An aspartate ends the target's chain, carrying its negative charge on a short tail beside a mostly helical binding site. The target was an Apea-like HEPN domain-containing protein from Xanthomonadaceae, possibly one domain of a larger protein, and the binder was a nanobody. All structures and binding effects described here were computed, so they are predictions rather than measurements.

Target sequence: MNVEHHTALKLLMAFSRIEFALKQIPEFVNGAVGNTPDTQWSAFYVHVRWNIQSQLNQEDKDLLLGTGPNDPPPMKMQVSAQHRIEFVDAPLGNGPEGDRLIDAARRVRNNLVHGGKEHARQQRYPGHDDRLARAAINVMFLAMASHPEVSQLAFYD

Starting nanobody: QVQLVESGGGLVQAGGSLRLSCAASRRTFNILSMAWFRQAPGKEREFVAKIRFLNGITTYGDSVKGRFTISRDNAEYLVYLQMDSLKPEDTAVYYCAARVVGITADEDMVKEYWGQGTQVTVSS

In silico complex, binder last:
């Protein structure tokens, strides 16, 4: 993953802020009382999908969904049959475009955080990881801006 | 971009009242808070009042607490500052400010916007 340091930091901070906010809202958190909370992303999608779809520029959509001519989508990180980490080309599903855009942005963050290196893919598509990171930041900013409670909790004022 | 336009300033006698308005040009769902500040000649800018958009929580500077009230119109991009029991020391340029969530990677995650200011003069 070859992303400029300030872009990488901004992406990680955006996800940190939004997940912190989501875990404070009962609708968007999973977990039993006393246990470590987990984020219920699918519940959040319902609130923000249309704003993301309507406001995200087409270039970012094409990058994240892999609909541009030379712009492969972010790979999925998964557990292999040998119980090791692998990165695969996998579809984002058939759900609403806004949901698929968020799923793609989450893949970009996961690949950055877990050191997923697509060395051959990076060599073929120079600068692509940085463009994906910037598109993912745009999705996260729009998601936060589209939900008043999430934005207020993310940026305590 | 968010534009803030203040109005309602003017000349008023001590003990009188005045209501300032601030109109924001953007949809309110990405505005975190709006605030009033003031600056008298030769002095530093002073916090006056703030309102958080989500829950309506207000805070006030010590010098205006009990005399000034910040509020907003839920249906509009408008914030008001009701100023009662005005004193000559309240004379200043009053500025509206907003904290807004950024929407692109080229922006800070939270941005501050400021209006041009409106003059309030309280005479003896």
């Amino acid at each position: 993953m070859n992303v400029e340091h300030h872009t990488a930091l901004k992406l990680l901070m955006a996800f940190s802020r939004i997940e912190f906010a989501l875990k404070q809202i009962p609708e968007f958190v999973n977990g039993a009382v006393g246990n470590t909370p987990d984020t219920q992303w699918s519940a959040f999608y319902v609130h923000v999908r249309w704003n993301i779809q309507s406001q995200l520029n087409q270039e970012d959509k094409d990058l994240l969904l892999g609909t541009g001519p030379n712009d492969p989508p972010p790979m999925k990180m998964q557990v292999s049959a040998q119980h090791r980490i692998e990165f695969v080309d996998a579809p984002l599903g058939n759900g609403p475009e806004g949901d698929r855009l968020i799923d793609a942005a989450r893949r970009v963050r996961n690949n950055l955080v877990h050191g997923g290196k697509e060395h051959a893919r990076q060599q073929r598509y120079p600068g692509h990881d940085d463009r994906l990171a910037r598109a993912a930041i745009n999705v996260m900013f729009l998601a936060m801006a589209s939900h008043p409670e999430v934005s207020q909790l993310a940026f305590y004022d | 971009q968010v534009q803030l336009v203040e109005s309602g300033g003017g000349l008023v006698q001590a003990g009188g009242s005045l209501r300032l308005s601030c109109a924001a040009s953007r949809r309110t769902f990405n505005i975190l808070s709006m605030a009033w500040f003031r600056q008298a000649p030769g002095k530093e800018r002073e916090f006056v009042a703030k309102i958080r958009f989500l829950n309506g929580i207000t805070t006030y500077g010590d010098s205006v607490k009990g005399r000034f009230t910040i509020s907003r119109d839920n249906a509009e991009y408008l914030v008001y500052l009701q100023m009662d029991s005005l004193k000559p020391e309240d004379t200043a340029v009053y500025y509206c400010a907003a904290r807004v969530v950024g929407i692109t990677a080229d922006e800070d995650m939270v941005k501050e916007y400021w209006g041009q200011g409106t003059q309030v003069t309280v005479s003896s």

Numbering runs sequentially along each chain and follows no antibody scheme. In the starting model, the binder's S33, R52 and R99 gathered around that aspartate, the target's D157. From CDR1 and CDR2, L32 and L54 lay along the target's P148 to F155 stretch. In CDR3, M109 nestled among the target's M13, A14, R17, F141 and F155, while A105 to E107 reached the helices bearing its K10, R134 and N138. Every swap was made in the binder, on the best design so far.

## Variant 1: A105D

A105D was predicted to make the binder's hold much looser. The alanine had rested against the target's R134 and I137, with backbone hydrogen bonds to K10 and N138. The aspartate gave no reliable binding pose. Despite the positive charges nearby, a carboxylate may have been costly to bury beside the nonpolar I137.

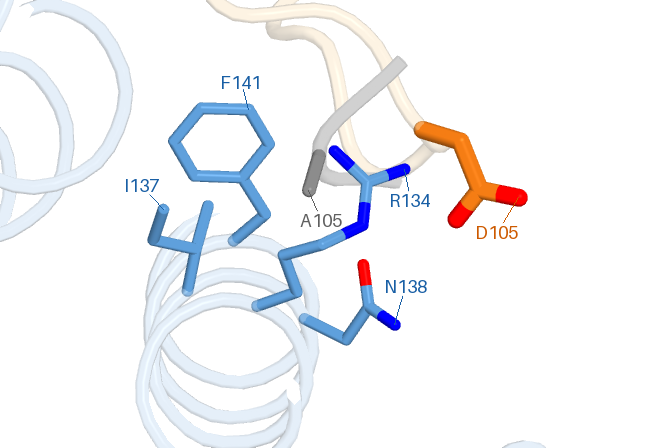
A105D laid onto the earlier pose near the target's R134, I137, N138 and F141, with the old side chain gray, the new one orange and target residues blue. Here and below, any dashes link polar atoms that lie close in one sampled model; the text goes by what most predictions agree on, which may be fewer bonds.

## Variant 2: L54N/A105Y

The binder bearing L54N/A105Y was predicted to engage the target more tightly, and became the best design so far. Y105 kept the alanine's contacts and also lay against the target's N138, plausibly because its ring covered more of the helix. N54 still touched the target's P148 and Q152 but left E149. Several other contacts lapsed, including the salt bridge from binder D106 to target R134. This variant alone could not divide the credit between the swaps.

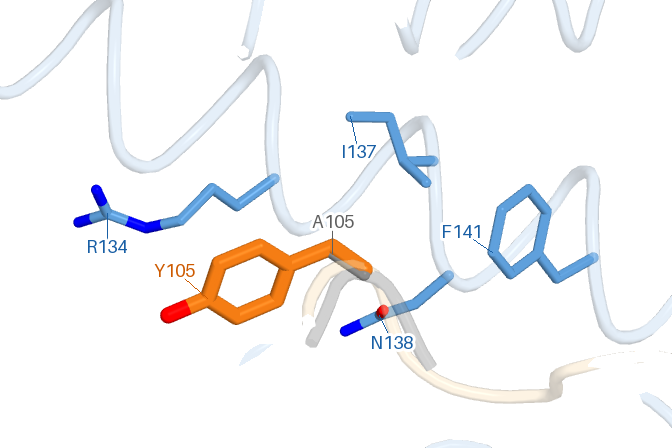
A105Y beside the target's R134, I137, N138 and F141.

## Variant 3: N54L/I57R

N54L/I57R left the modelled hold looser. The restored leucine regained the target's E149, and binder L32 recovered contacts with target Q152. Position 57 had no lasting contact as either residue. The added contacts did not explain the decline, and either swap could have caused it.

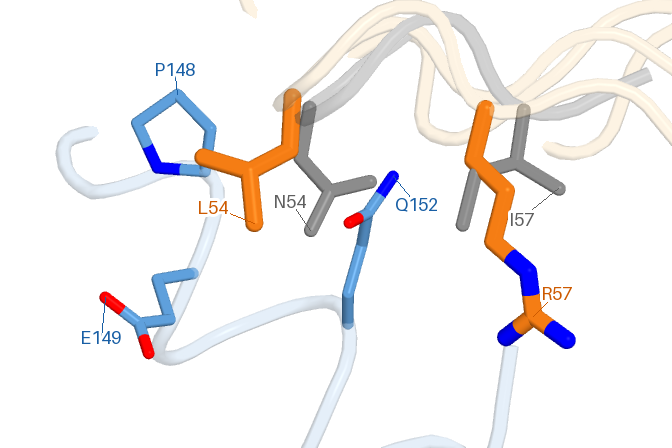
N54L/I57R with the target's P148, E149 and Q152.

## Variant 4: R99S/Y105D

R99S/Y105D was predicted to reduce affinity sharply, and no dependable pose emerged. In CDR3, R99 had formed a salt bridge with the target's D157, which serine cannot do, while Y105 had covered the target's R134, I137 and N138. Both were replaced at once, so their effects could not be separated.

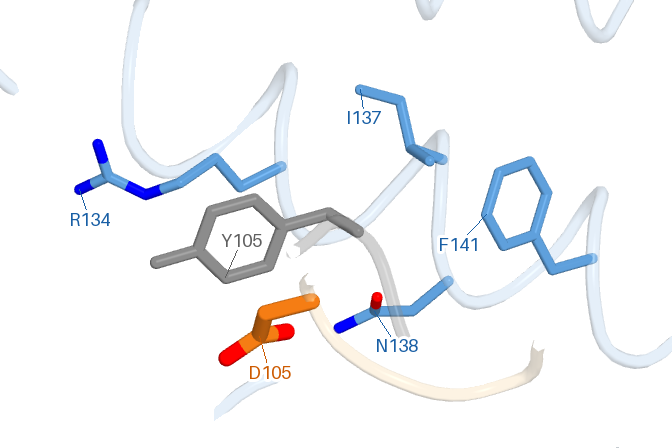
Y105D laid onto the earlier pose near the target's R134, I137, N138 and F141.

## Variant 5: E107N

After E107N, the modelled interface was plausibly less stable. Both residues hydrogen-bonded to the target's K10 through their backbone, so the contacts offered no explanation. Losing a negative charge near that lysine may have weakened a longer-range attraction.

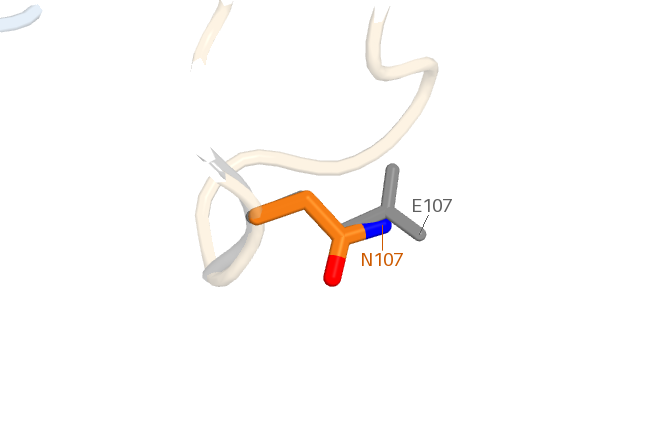
E107N, with no target residue close enough to be drawn.

## Variant 6: Y105D

The prediction for Y105D was much worse binding. The tyrosine's fit against the target's R134, I137 and N138 gave way to no trustworthy pose. This swap was thus enough by itself to produce a loss like that of variant 4, and it echoed A105D.

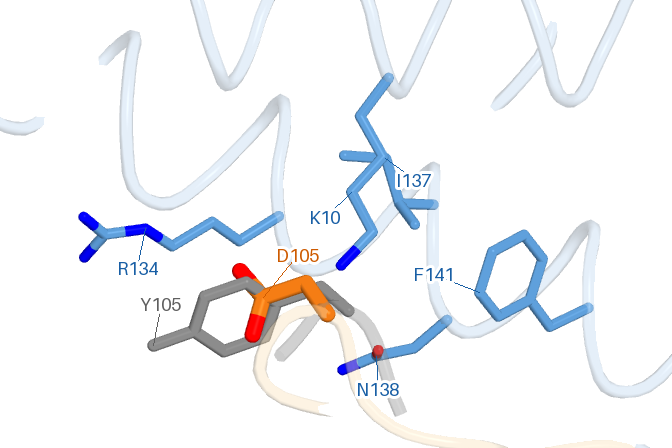
Y105D near the target's K10, R134, I137, N138 and F141.

## Variant 7: R99W

With R99W, the expected hold on the target was looser. The arginine's salt bridge to the target's D157 disappeared, and the tryptophan found no steady partner. Binder R52 also traded its packing on target D157 for Q152. An uncharged ring apparently could not replace a positive charge at this acidic tail.

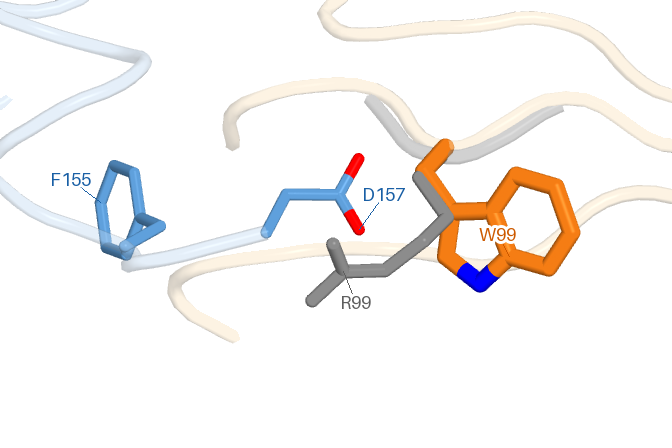
R99W near the target's F155 and D157.

## Variant 8: L32P/Y105D

The binder carrying L32P/Y105D was predicted to engage the target far less tightly and could not be placed with confidence. L32 had touched the target's S151, F155 and D157, and Y105 the helix around its I137. Proline may have distorted CDR1, but Y105D alone had already done comparable damage, so little could be learned about position 32.

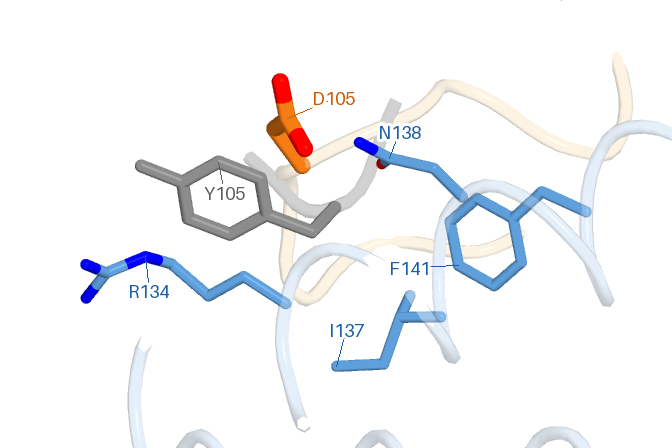
Y105D laid onto the earlier pose beside the target's R134, I137, N138 and F141.

## Variant 9: D106N/E107G

D106N/E107G left the computed hold far looser, with no convincing pose. D106 had only grazed the target's K10, while E107 had bonded to it through the backbone. Removing two negative charges near that lysine, or making CDR3 more flexible with glycine, could each have contributed.

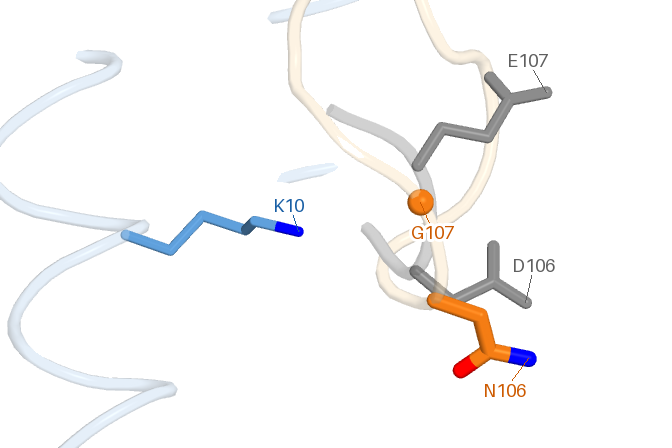
D106N/E107G near the target's K10.

## Variant 10: L32Y

L32Y was predicted to lower affinity greatly. Like the leucine, the tyrosine met the target's S151 and F155, but it exchanged D157 for Q152. Binder R52 made the same exchange in its packing, and N54 reached target E149. These modest shifts hardly accounted for so large a loss, although the hydroxyl may have fitted poorly.

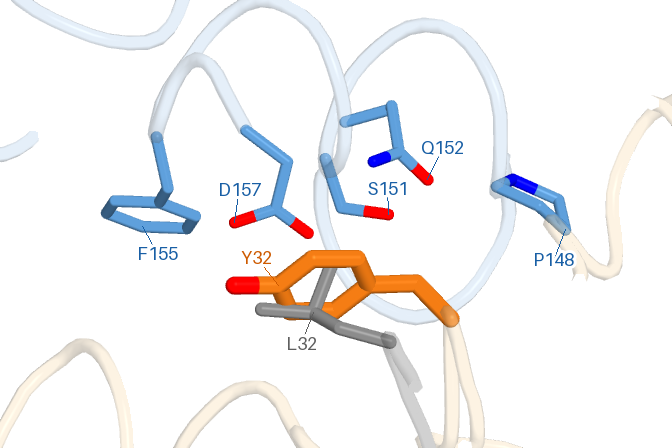
L32Y among the target's P148, S151, Q152, F155 and D157.

## Variant 11: N30G

The predicted interface after N30G was plausibly more stable, and the swap was carried forward. This CDR1 asparagine had only brushed the target's A145, whereas the glycine formed a backbone-to-backbone hydrogen bond with it. Removing the side chain probably let the loop settle closer to the helix.

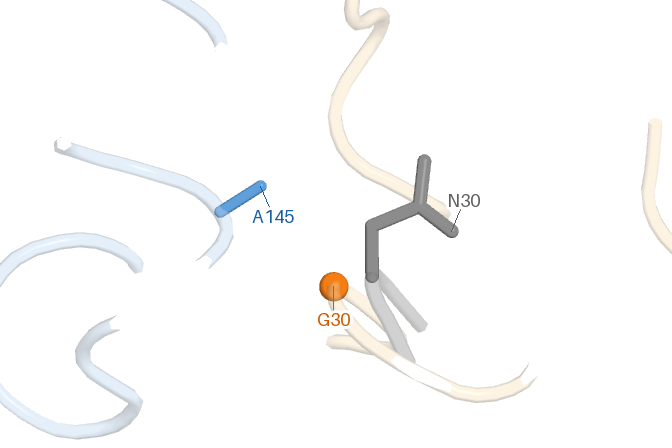
N30G beside the target's A145.

## Variant 12: F29N/Y105L

For F29N/Y105L, the forecast was much weaker binding, and the pose became uncertain. F29 in CDR1 had lain on the target's Q55, L142 and A145, and Y105 on its R134, I137 and N138. Two aromatic rings went together, so neither loss could be singled out.

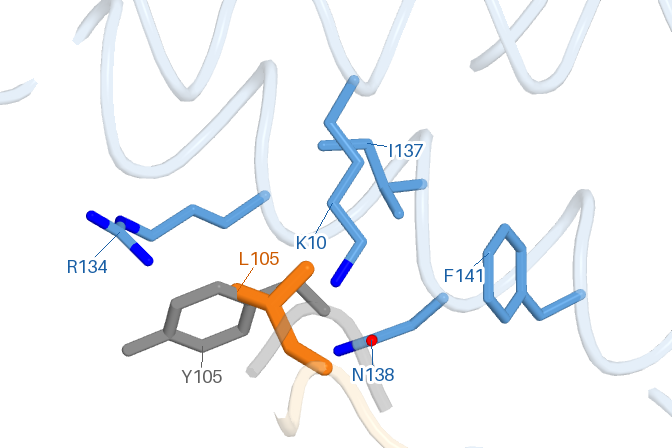
Y105L near the target's K10, R134, I137, N138 and F141.

## Variant 13: L32F

L32F tightened the predicted hold, giving a new best design so far. The leucine had by then touched only the target's S151 and D157, and the phenylalanine added P148, Q152 and F155. Binder F29 shifted from target L142 toward N51 and S146, while G30 lost its hydrogen bond and other contacts rearranged. A plain ring seemed to fill this spot well, which pointed to the hydroxyl as the trouble with L32Y.

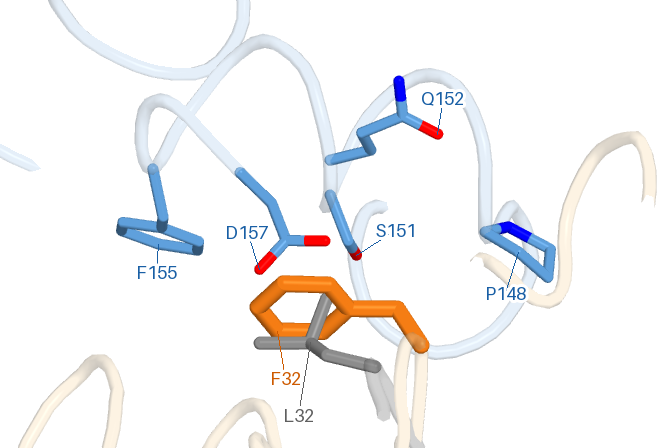
L32F among the target's P148, S151, Q152, F155 and D157.

## Variant 14: R52L/F53E

The binder with R52L/F53E was expected to engage the target less tightly. In CDR2, R52 had held the target's D157 by a salt bridge and a hydrogen bond to its backbone, but the leucine kept only the contact with Q152. E53 settled on the target's P148, which F53 had scarcely reached. The lost charge pair was a likely cause, though the new glutamate may also have been unwelcome near the target's acidic residues.

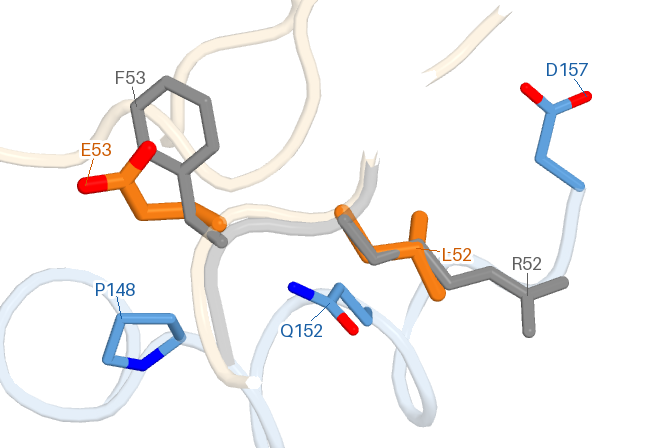
R52L/F53E near the target's P148, Q152 and D157.

## Variant 15: N54L

N54L on its own left the modelled hold looser. Both side chains touched the target's P148 and E149, but only the asparagine hydrogen-bonded to its Q152. This suggested that a small polar residue suited the position, and that L54N may have contributed in variant 2.

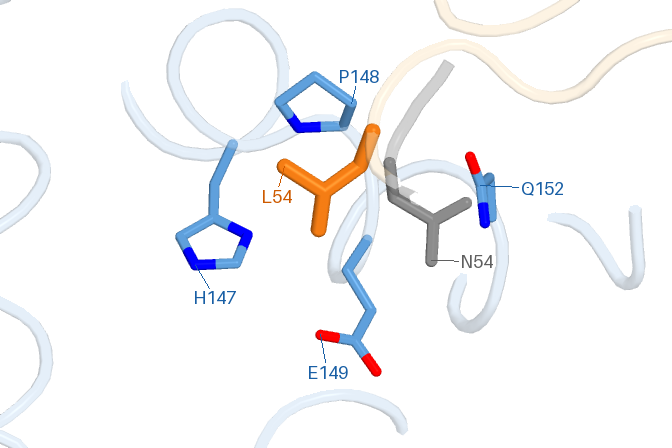
N54L beside the target's H147, P148, E149 and Q152.

## Variant 16: F32W

F32W was predicted to cut affinity severely. The tryptophan retained the target's Q152, F155 and D157 but lost P148 and S151. Hydrogen bonds from binder S33 and R52 to target D157, and from binder N54 to target Q152, also vanished. The larger ring probably pushed its neighbours out of place.

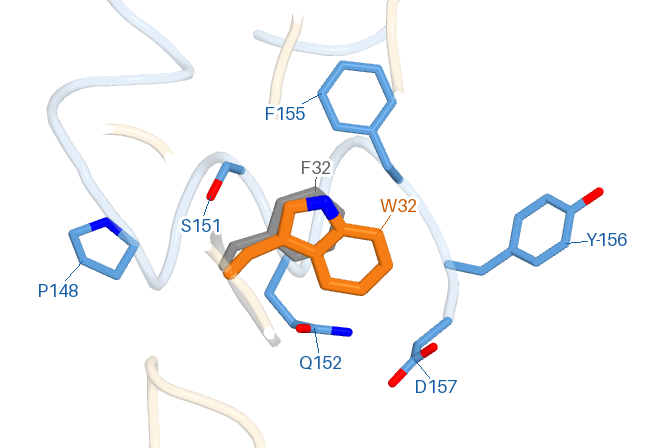
F32W among the target's P148, S151, Q152, F155, Y156 and D157.

## Variant 17: Y105M

After Y105M, the computed interface was plausibly less stable. Methionine preserved the backbone bonds to the target's K10 and N138 and the packing on R134 and I137, but no longer lay against N138. Like the original alanine, this uncharged residue supported the pose, though apparently with less coverage than tyrosine.

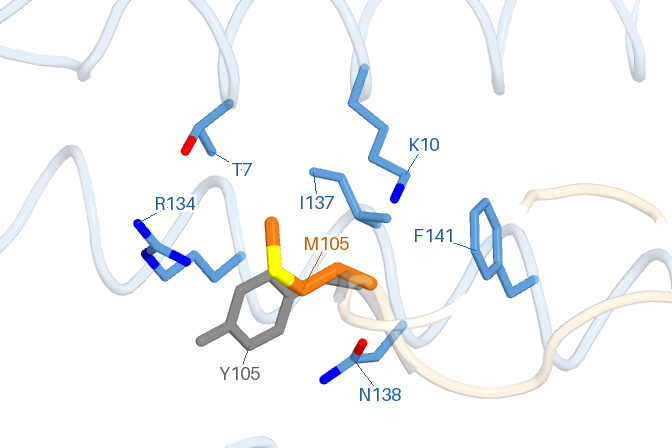
Y105M near the target's T7, K10, R134, I137, N138 and F141.

## What the target wants from a binder

The best design overall came from variant 13 and carried N30G/L32F/L54N/A105Y. It was predicted to bind far better than the starting nanobody, with a confidently modelled interface.

Final nanobody: QVQLVESGGGLVQAGGSLRLSCAASRRTFGIFSMAWFRQAPGKEREFVAKIRFNNGITTYGDSVKGRFTISRDNAEYLVYLQMDSLKPEDTAVYYCAARVVGITYDEDMVKEYWGQGTQVTVSS

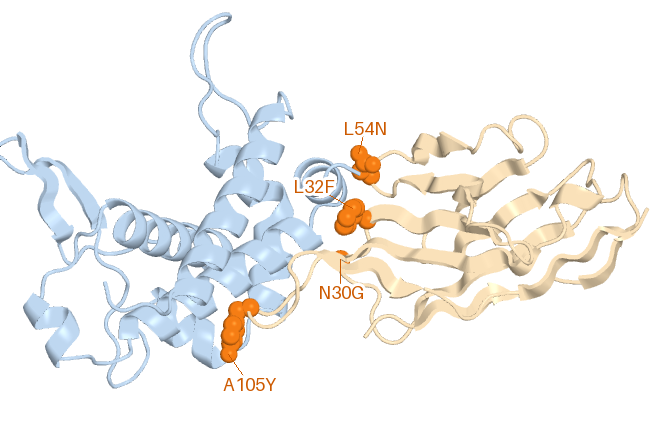
The whole final complex, with the target pale blue, the binder pale orange and side chains that differ from the start shown as orange spheres.

The predictions favored positive charge around the target's D157, supplied by binder R99 and probably R52, with a hydrogen bond from S33. They favored phenylalanine at binder position 32, between the target's P148 and F155, and tyrosine at 105, over its R134, I137 and N138. They also preferred glycine at binder position 30 beside target A145, asparagine at 54 beside target Q152, and glutamate at 107 near target K10. The binder's F29, V101, I103, M109 and V110 supplied further nonpolar contact, but none was tested alone.

The changes to avoid, according to these predictions, were aspartate at binder position 105, tyrosine or tryptophan at 32, and removal of the charges facing the target's D157 and K10.